# Redesigning a nanobody against a DUF1818 protein

A glutamine on one helix of the target, a DUF1818 domain-containing protein from Cyanobacteriota, draws hydrogen bonds from the starting nanobody's framework and its CDR2 and CDR3 loops. Nearby lie a hydrophobic patch and a strand that pairs with the binder's backbone. All structures and outcomes here are computed predictions, untested by experiment.

Target: MKQKVLEGNGWRLGWNPEADNFRGLIAGPDWALELTAAELKDFCRLARQLDSTMNAMTVQLVDEERLSCEQETQIVWLEAEGFPTCYGLRFILLTGRKCEGEWPPDVVPQLISALDQLPFRDL

Starting nanobody: QVQLQESGGGLVQPGSSLRLSCAASGFTFSDYLMAWVRQAPGKGPEWVSSIAGDGSIKWYATSVKGRFSISRDNPSKTLYLQMNSLRPEDSAVYYCARGSTPGEIGGLAYRGQGTQVTVSS

In silico complex, binder last:
Amino acid sequence: MKQKVLEGNGWRLGWNPEADNFRGLIAGPDWALELTAAELKDFCRLARQLDSTMNAMTVQLVDEERLSCEQETQIVWLEAEGFPTCYGLRFILLTGRKCEGEWPPDVVPQLISALDQLPFRDL
Amino acid sequence: QVQLQESGGGLVQPGSSLRLSCAASGFTFSDYLMAWVRQAPGKGPEWVSSIAGDGSIKWYATSVKGRFSISRDNPSKTLYLQMNSLRPEDSAVYYCARGSTPGEIGGLAYRGQGTQVTVSS
């Protein structure tokens, strides 16, 4: 697929493989960032990893507790903060542009589900 | 023969820092998630922080985020907890714990004897 935009309430994901530099898009409720392919790829991989690790933490908690989980590459920093099954997501570019954004907990589940629909694997 | 030995606790004033260590032996240290759990007198155990086997992912209870930092040195088989800006409510016995399943996030098994941290004026 040449170009794809996925969206829901409070989020968007875009992929345009024909763009020169900024082939990716992530957006929150009131912000949007164009990303390079490498930035979007790292975001997608880290977001899936953080979601899995947040959900798995329930076995270590005595009670439902708020926690923070963070992970980064050389390009992208990502933080999940909240409860294991209901958390917000915060994104920071570590490249020279130094941009950031966040999604509230009610947006995150649809955003995570949509990551698998991006056509990286269809190229 | 999983062995975990905590050290570095002590009596300090509020606002002070301490660094806890946990020496591990009897297993392939880098394969396992490691954690710190604390228990104050008369209270149940409270999870504090965890770190993935390769150190790439770190988790914190919100009560300690921004003040505590977990790390590990896999060659020396040592887990650390840097505790800054200590408060009286951080007073507890701190235990090093290992995950039950290599390569995965799961329940905690095995803990050491603990090291006492007391924060008081």

Numbering runs sequentially along each chain, not by an antibody scheme. Each step makes substitutions in the best binder so far, called the parent.

1. With isoleucine 57 to serine and glycine 106 to leucine, predicted affinity trails the parent's. In CDR2, Ile57 rested against the target's Gln71, while in CDR3 the Gly106 backbone hydrogen-bonded to the target's Gln60. The variant cannot be placed reliably, so lost packing and a crowded loop are only possible explanations.

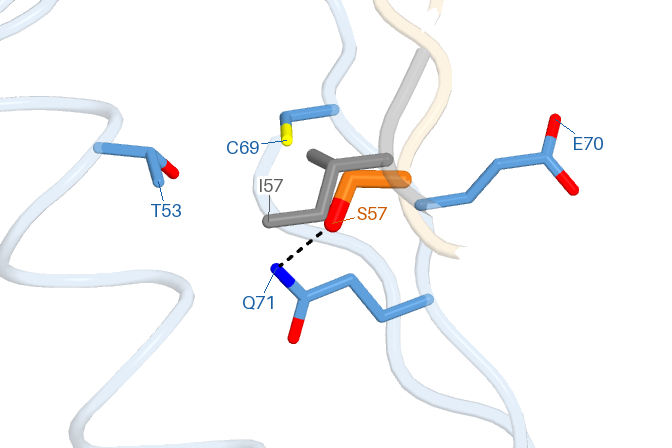
Isoleucine 57 to serine near the target's Glu70 and Gln71, with the old side chain gray, the new one orange and target residues blue. In every panel, a dashed line is a polar contact in that particular model; a bond that most other predictions lack is treated as absent in the text.

2. Serine 56 to leucine with tryptophan 59 to lysine seems to hurt predicted binding. In CDR2, Ser56 only grazed the target, whereas Trp59 covered the target's Thr53, Met57 and Cys69. No dependable complex emerges, perhaps because a charge suits that largely nonpolar patch poorly.

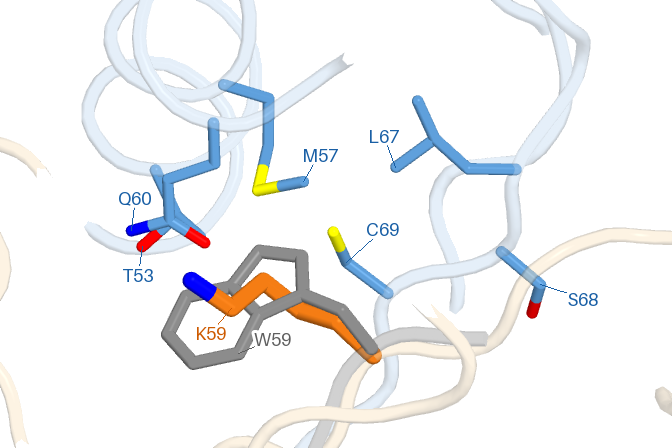
Tryptophan 59 to lysine, with the target's Thr53, Met57 and Cys69.

3. For tryptophan 59 to asparagine plus isoleucine 105 to tyrosine, computed binding strength is lower than the parent's. Both replace hydrophobic contacts, since CDR3's Ile105 lay against the target's Thr53 and Ala56. Again the binding geometry is uncertain, and either substitution could be responsible.

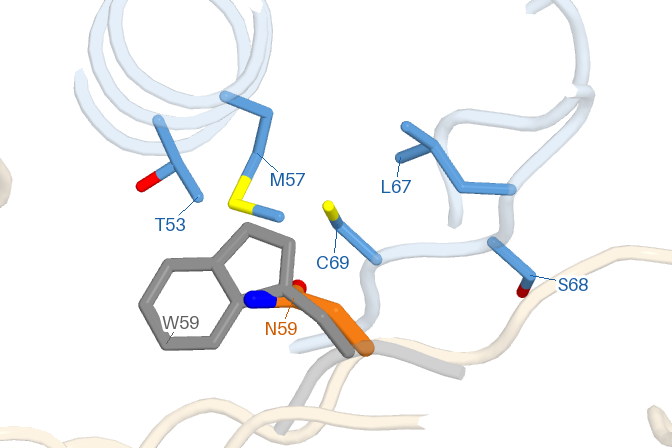
Tryptophan 59 to asparagine, with the target's Thr53, Met57 and Cys69.

4. Isoleucine 57 to valine with glycine 107 to proline yields a binder predicted to be about equivalent to the parent. The shorter valine still reaches the target's Gln71, and CDR3's new proline settles against the target's Val59, which glycine only brushed. The starting design remains the parent.

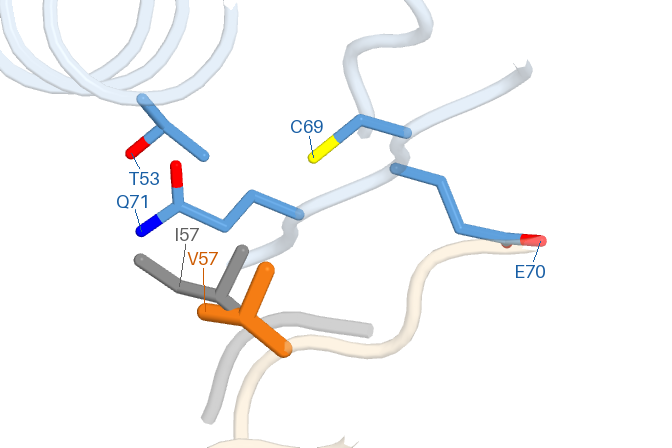
Isoleucine 57 to valine, with the target's Glu70 and Gln71.

5. The predicted affinity conferred by lysine 58 to isoleucine and glycine 99 to aspartate exceeds the parent's. CDR2 position 58 loses its backbone hydrogen bond to the target's Glu70, but CDR3 position 99, previously without a steady contact, now hydrogen-bonds to the target's Gln60. That bond may explain the gain, though neither substitution is tested alone. Both carry forward.

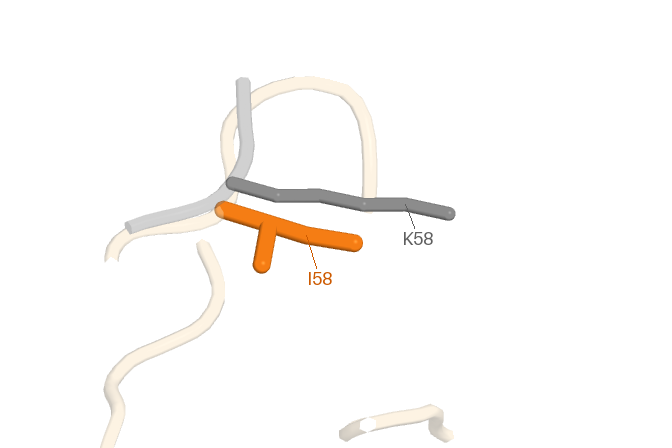
Lysine 58 to isoleucine, with no target residue close enough to draw.

6. Aspartate 99 to serine with glycine 107 to proline seems to help modelled binding. Serine gives up the new bond to the target's Gln60, while proline leans on the target's Val59. The binder's Leu33 and Ile105 also gain contact with the target's Gln60 and Met57, respectively. Closer packing along the helix plausibly outweighs the lost bond, and this variant becomes the parent.

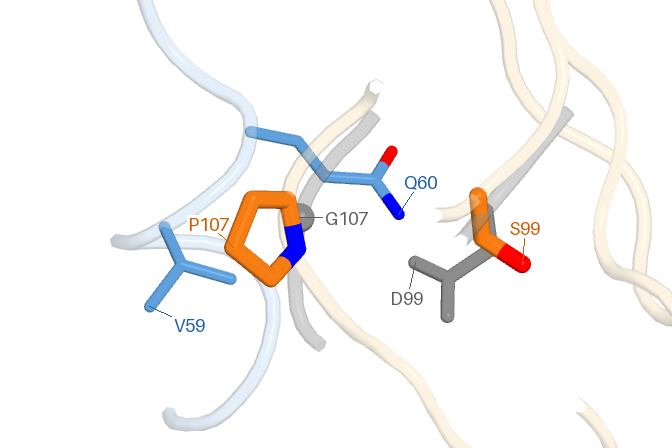
Glycine 107 to proline and aspartate 99 to serine, with the target's Val59 and Gln60.

7. With serine 50 to aspartate and proline 107 to alanine, predicted binding strength is far lower than the parent's. CDR2 position 50 still hydrogen-bonds to the target's Gln60, but alanine hardly reaches the target's Val59. Burying a charge could be costly, as could losing proline's packing and rigidity.

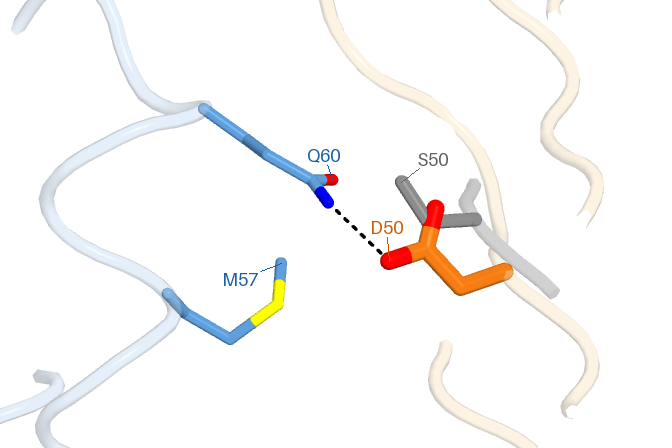
Serine 50 to aspartate, with the target's Met57 and Gln60.

8. Isoleucine 105 to tryptophan with proline 107 to tyrosine is expected to yield a much looser binder. Tryptophan keeps contact with the target's Ala56 but trades the target's Thr53 and Met57 for Ser52. Tyrosine merely skims the target's Val59 and Gln60. Together, these large rings appear to fit the helix poorly.

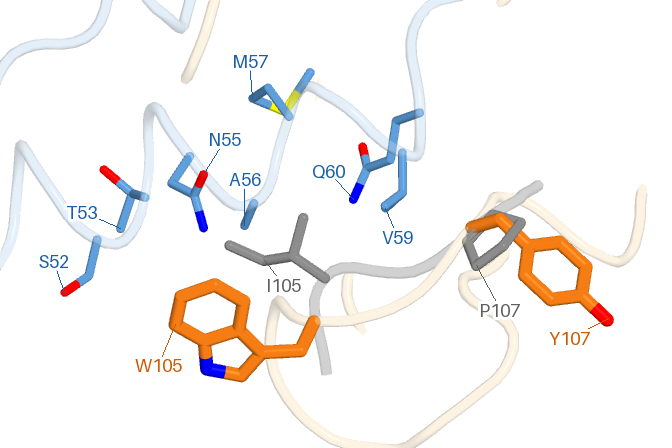
Isoleucine 105 to tryptophan and proline 107 to tyrosine, with the target's Ser52, Ala56, Met57 and Val59.

9. Predicted affinity after serine 50 to lysine falls far behind the parent's. Serine hydrogen-bonded to the target's Gln60, and with lysine no reliable complex is found. Taken with the aspartate variant, this suggests that the position has little tolerance for extra bulk or charge.

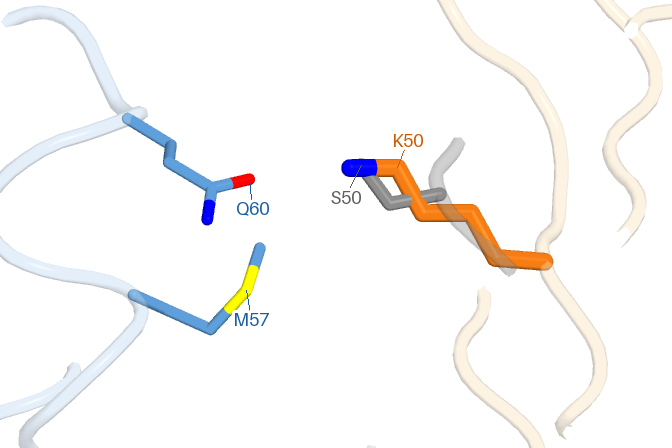
Serine 50 to lysine, with the target's Met57 and Gln60.

10. Tryptophan 59 to isoleucine seems to help predicted binding. Isoleucine touches the same target residues as the parent's tryptophan: Thr53, Met57, Leu67 and Cys69. The binder's Ser56 gains a backbone hydrogen bond to the target's Gln71, while the binder's Leu33 leaves the target's Gln60. A compact, branched side chain may sit more comfortably between helix and strand. Ile59 is kept.

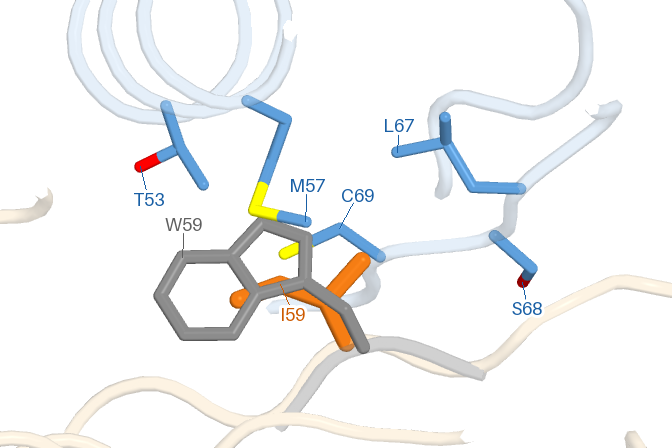
Tryptophan 59 to isoleucine, with the target's Thr53, Met57, Leu67 and Cys69.

11. For isoleucine 59 to leucine plus proline 107 to arginine, modelled binding strength is lower than the parent's. Leucine, the same size but branched differently, loses the target's Leu67, and arginine makes only glancing contact with the target's Val59. Either loss of packing could account for the decline.

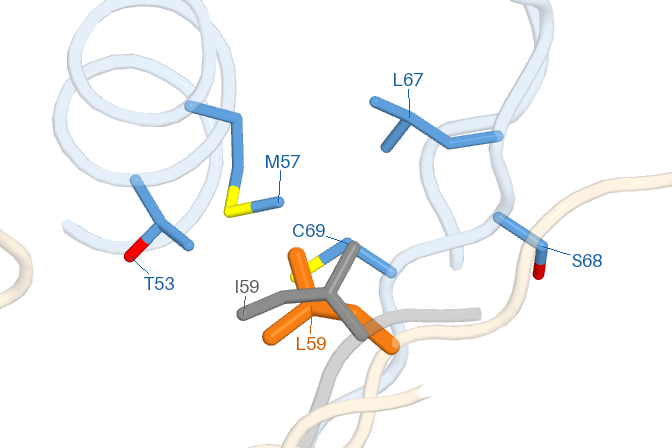
Isoleucine 59 to leucine, with the target's Met57, Leu67 and Cys69.

12. Isoleucine 58 to arginine with serine 99 to aspartate is predicted to yield a tighter binder. Where isoleucine only brushed the strand, arginine lies along the target's Glu70, forming a salt bridge and a backbone hydrogen bond. Aspartate restores the bond to the target's Gln60. Both offer complementary polar chemistry, so credit cannot be divided. Both join the parent.

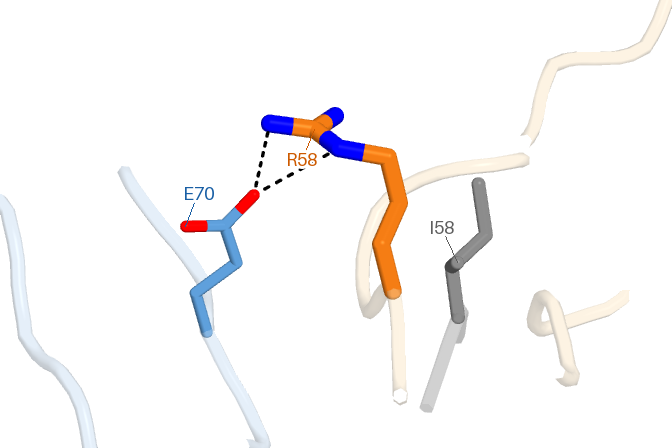
Isoleucine 58 to arginine, with the target's Glu70.

13. With arginine 58 to proline and isoleucine 59 to leucine, computed affinity trails the parent's by a wide margin. Proline loses the salt bridge and backbone bond to the target's Glu70, and leucine again misses the target's Leu67. Lacking a backbone amide hydrogen, proline is probably a poor fit for strand pairing.

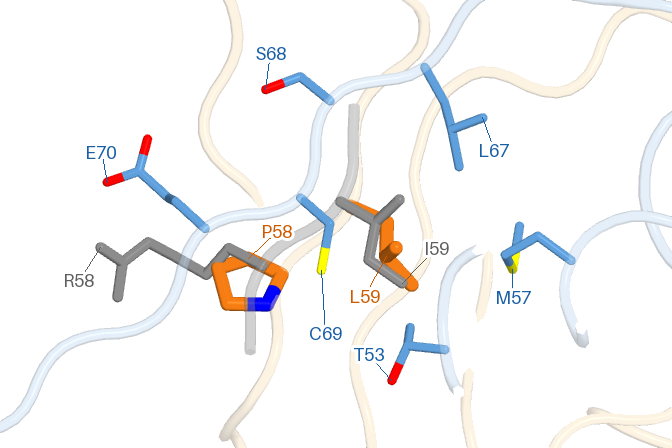
Isoleucine 59 to leucine and arginine 58 to proline, with the target's Met57, Leu67 and Glu70.

14. Isoleucine 57 to threonine with arginine 58 to alanine seems to hurt predicted binding. Threonine replaces packing against the target's Gln71 with a hydrogen bond, while alanine lets go of the target's Glu70. The new bond apparently fails to offset what is lost.

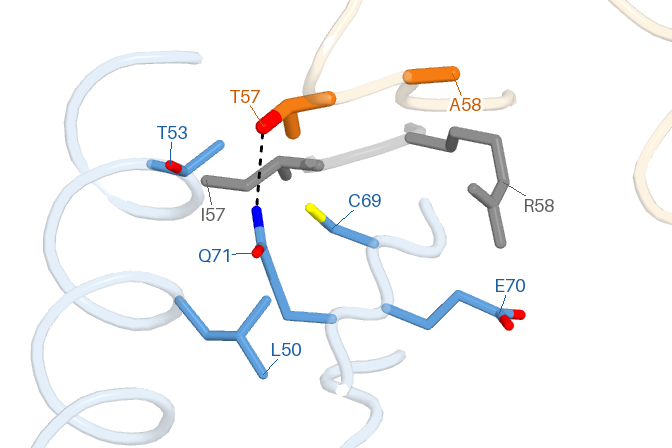
Isoleucine 57 to threonine and arginine 58 to alanine, with the target's Glu70 and Gln71.

15. For glycine 103 to phenylalanine, predicted binding strength is roughly level with the parent's. Neither residue at this CDR3 position makes lasting contact with the target, which probably explains why the added ring matters so little. Glycine stays.

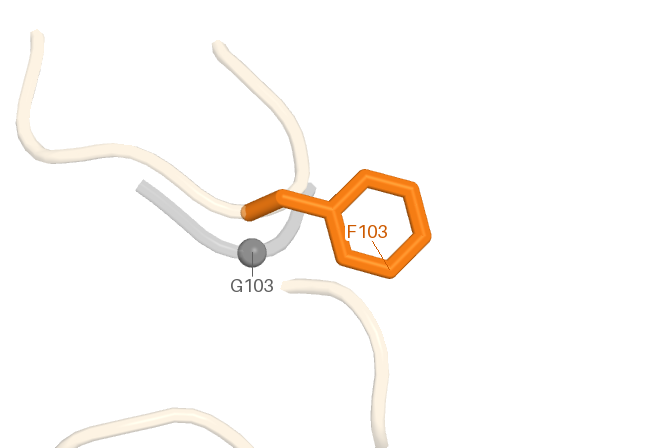
Glycine 103 to phenylalanine, with no target residue close enough to draw.

16. Arginine 58 to histidine yields a binder modelled as about equivalent to the parent. Histidine keeps the backbone bond to the target's Glu70 but loses the packing and salt bridge, suggesting that those side-chain contacts are dispensable. The parent retains arginine.

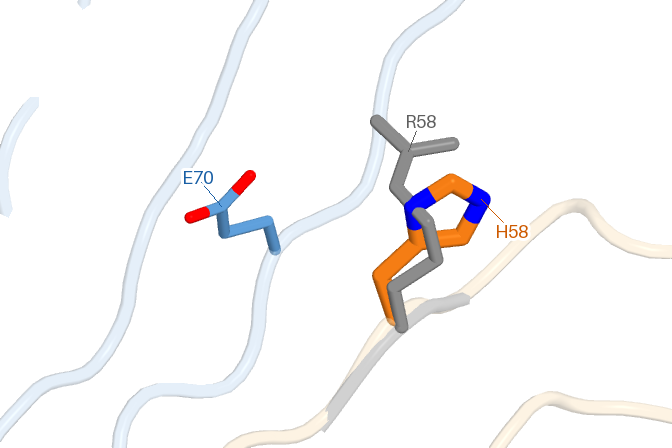
Arginine 58 to histidine, with the target's Glu70.

17. The predicted affinity conferred by arginine 58 to alanine and isoleucine 105 to proline is far below the parent's. This time alanine preserves the backbone bond to the target's Glu70, though not the side-chain contacts. Proline still meets the target's Ala56 and Met57 but loses Thr53 and Gln60. Reduced helix coverage is a plausible cause, although alanine may contribute.

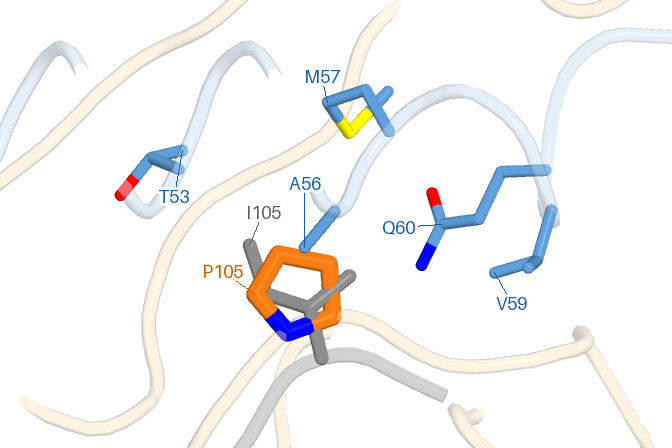
Isoleucine 105 to proline, with the target's Thr53, Ala56, Met57 and Gln60.

The best design overall comes from step 12. It has a confidently modelled interface and is predicted to bind far better than the start. Its net substitutions are lysine 58 to arginine, tryptophan 59 to isoleucine, glycine 99 to aspartate and glycine 107 to proline.

Final nanobody: QVQLQESGGGLVQPGSSLRLSCAASGFTFSDYLMAWVRQAPGKGPEWVSSIAGDGSIRIYATSVKGRFSISRDNPSKTLYLQMNSLRPEDSAVYYCARDSTPGEIGPLAYRGQGTQVTVSS

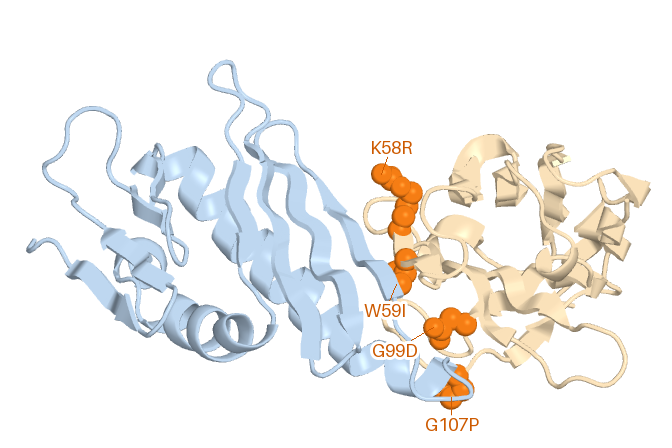
The final complex, with the target pale blue, the binder pale orange and side chains that differ from the start as orange spheres.

What does this target want from a binder? The predictions favor compact hydrophobic side chains against its helix. The binder's Ile59 spans the target's Thr53, Met57, Leu67 and Cys69, and is the one gain traced to a single substitution. The binder's Ile105 and Trp47 cover neighboring surface, and its Pro107 accompanies a gain without being shown to cause it.

Around the target's Gln60, the models favor small hydrogen-bonding partners: the binder's Ser50, its Gly106 backbone and, less certainly, its Asp99. Along the strand, they favor backbone pairing from binder positions 58, 60 and 62 to the target's Glu70, Ser68 and Arg66, supported by a salt bridge from the binder's Lys65 to the target's Glu79. Arginine and histidine serve about equally at binder position 58.

The clearest thing to avoid in the binder is lysine at 50. Paired substitutions also argue, less directly, against aspartate at 50, small polar residues at 57, proline or alanine at 58, polar residues or leucine at 59, and aromatic rings or proline at 105.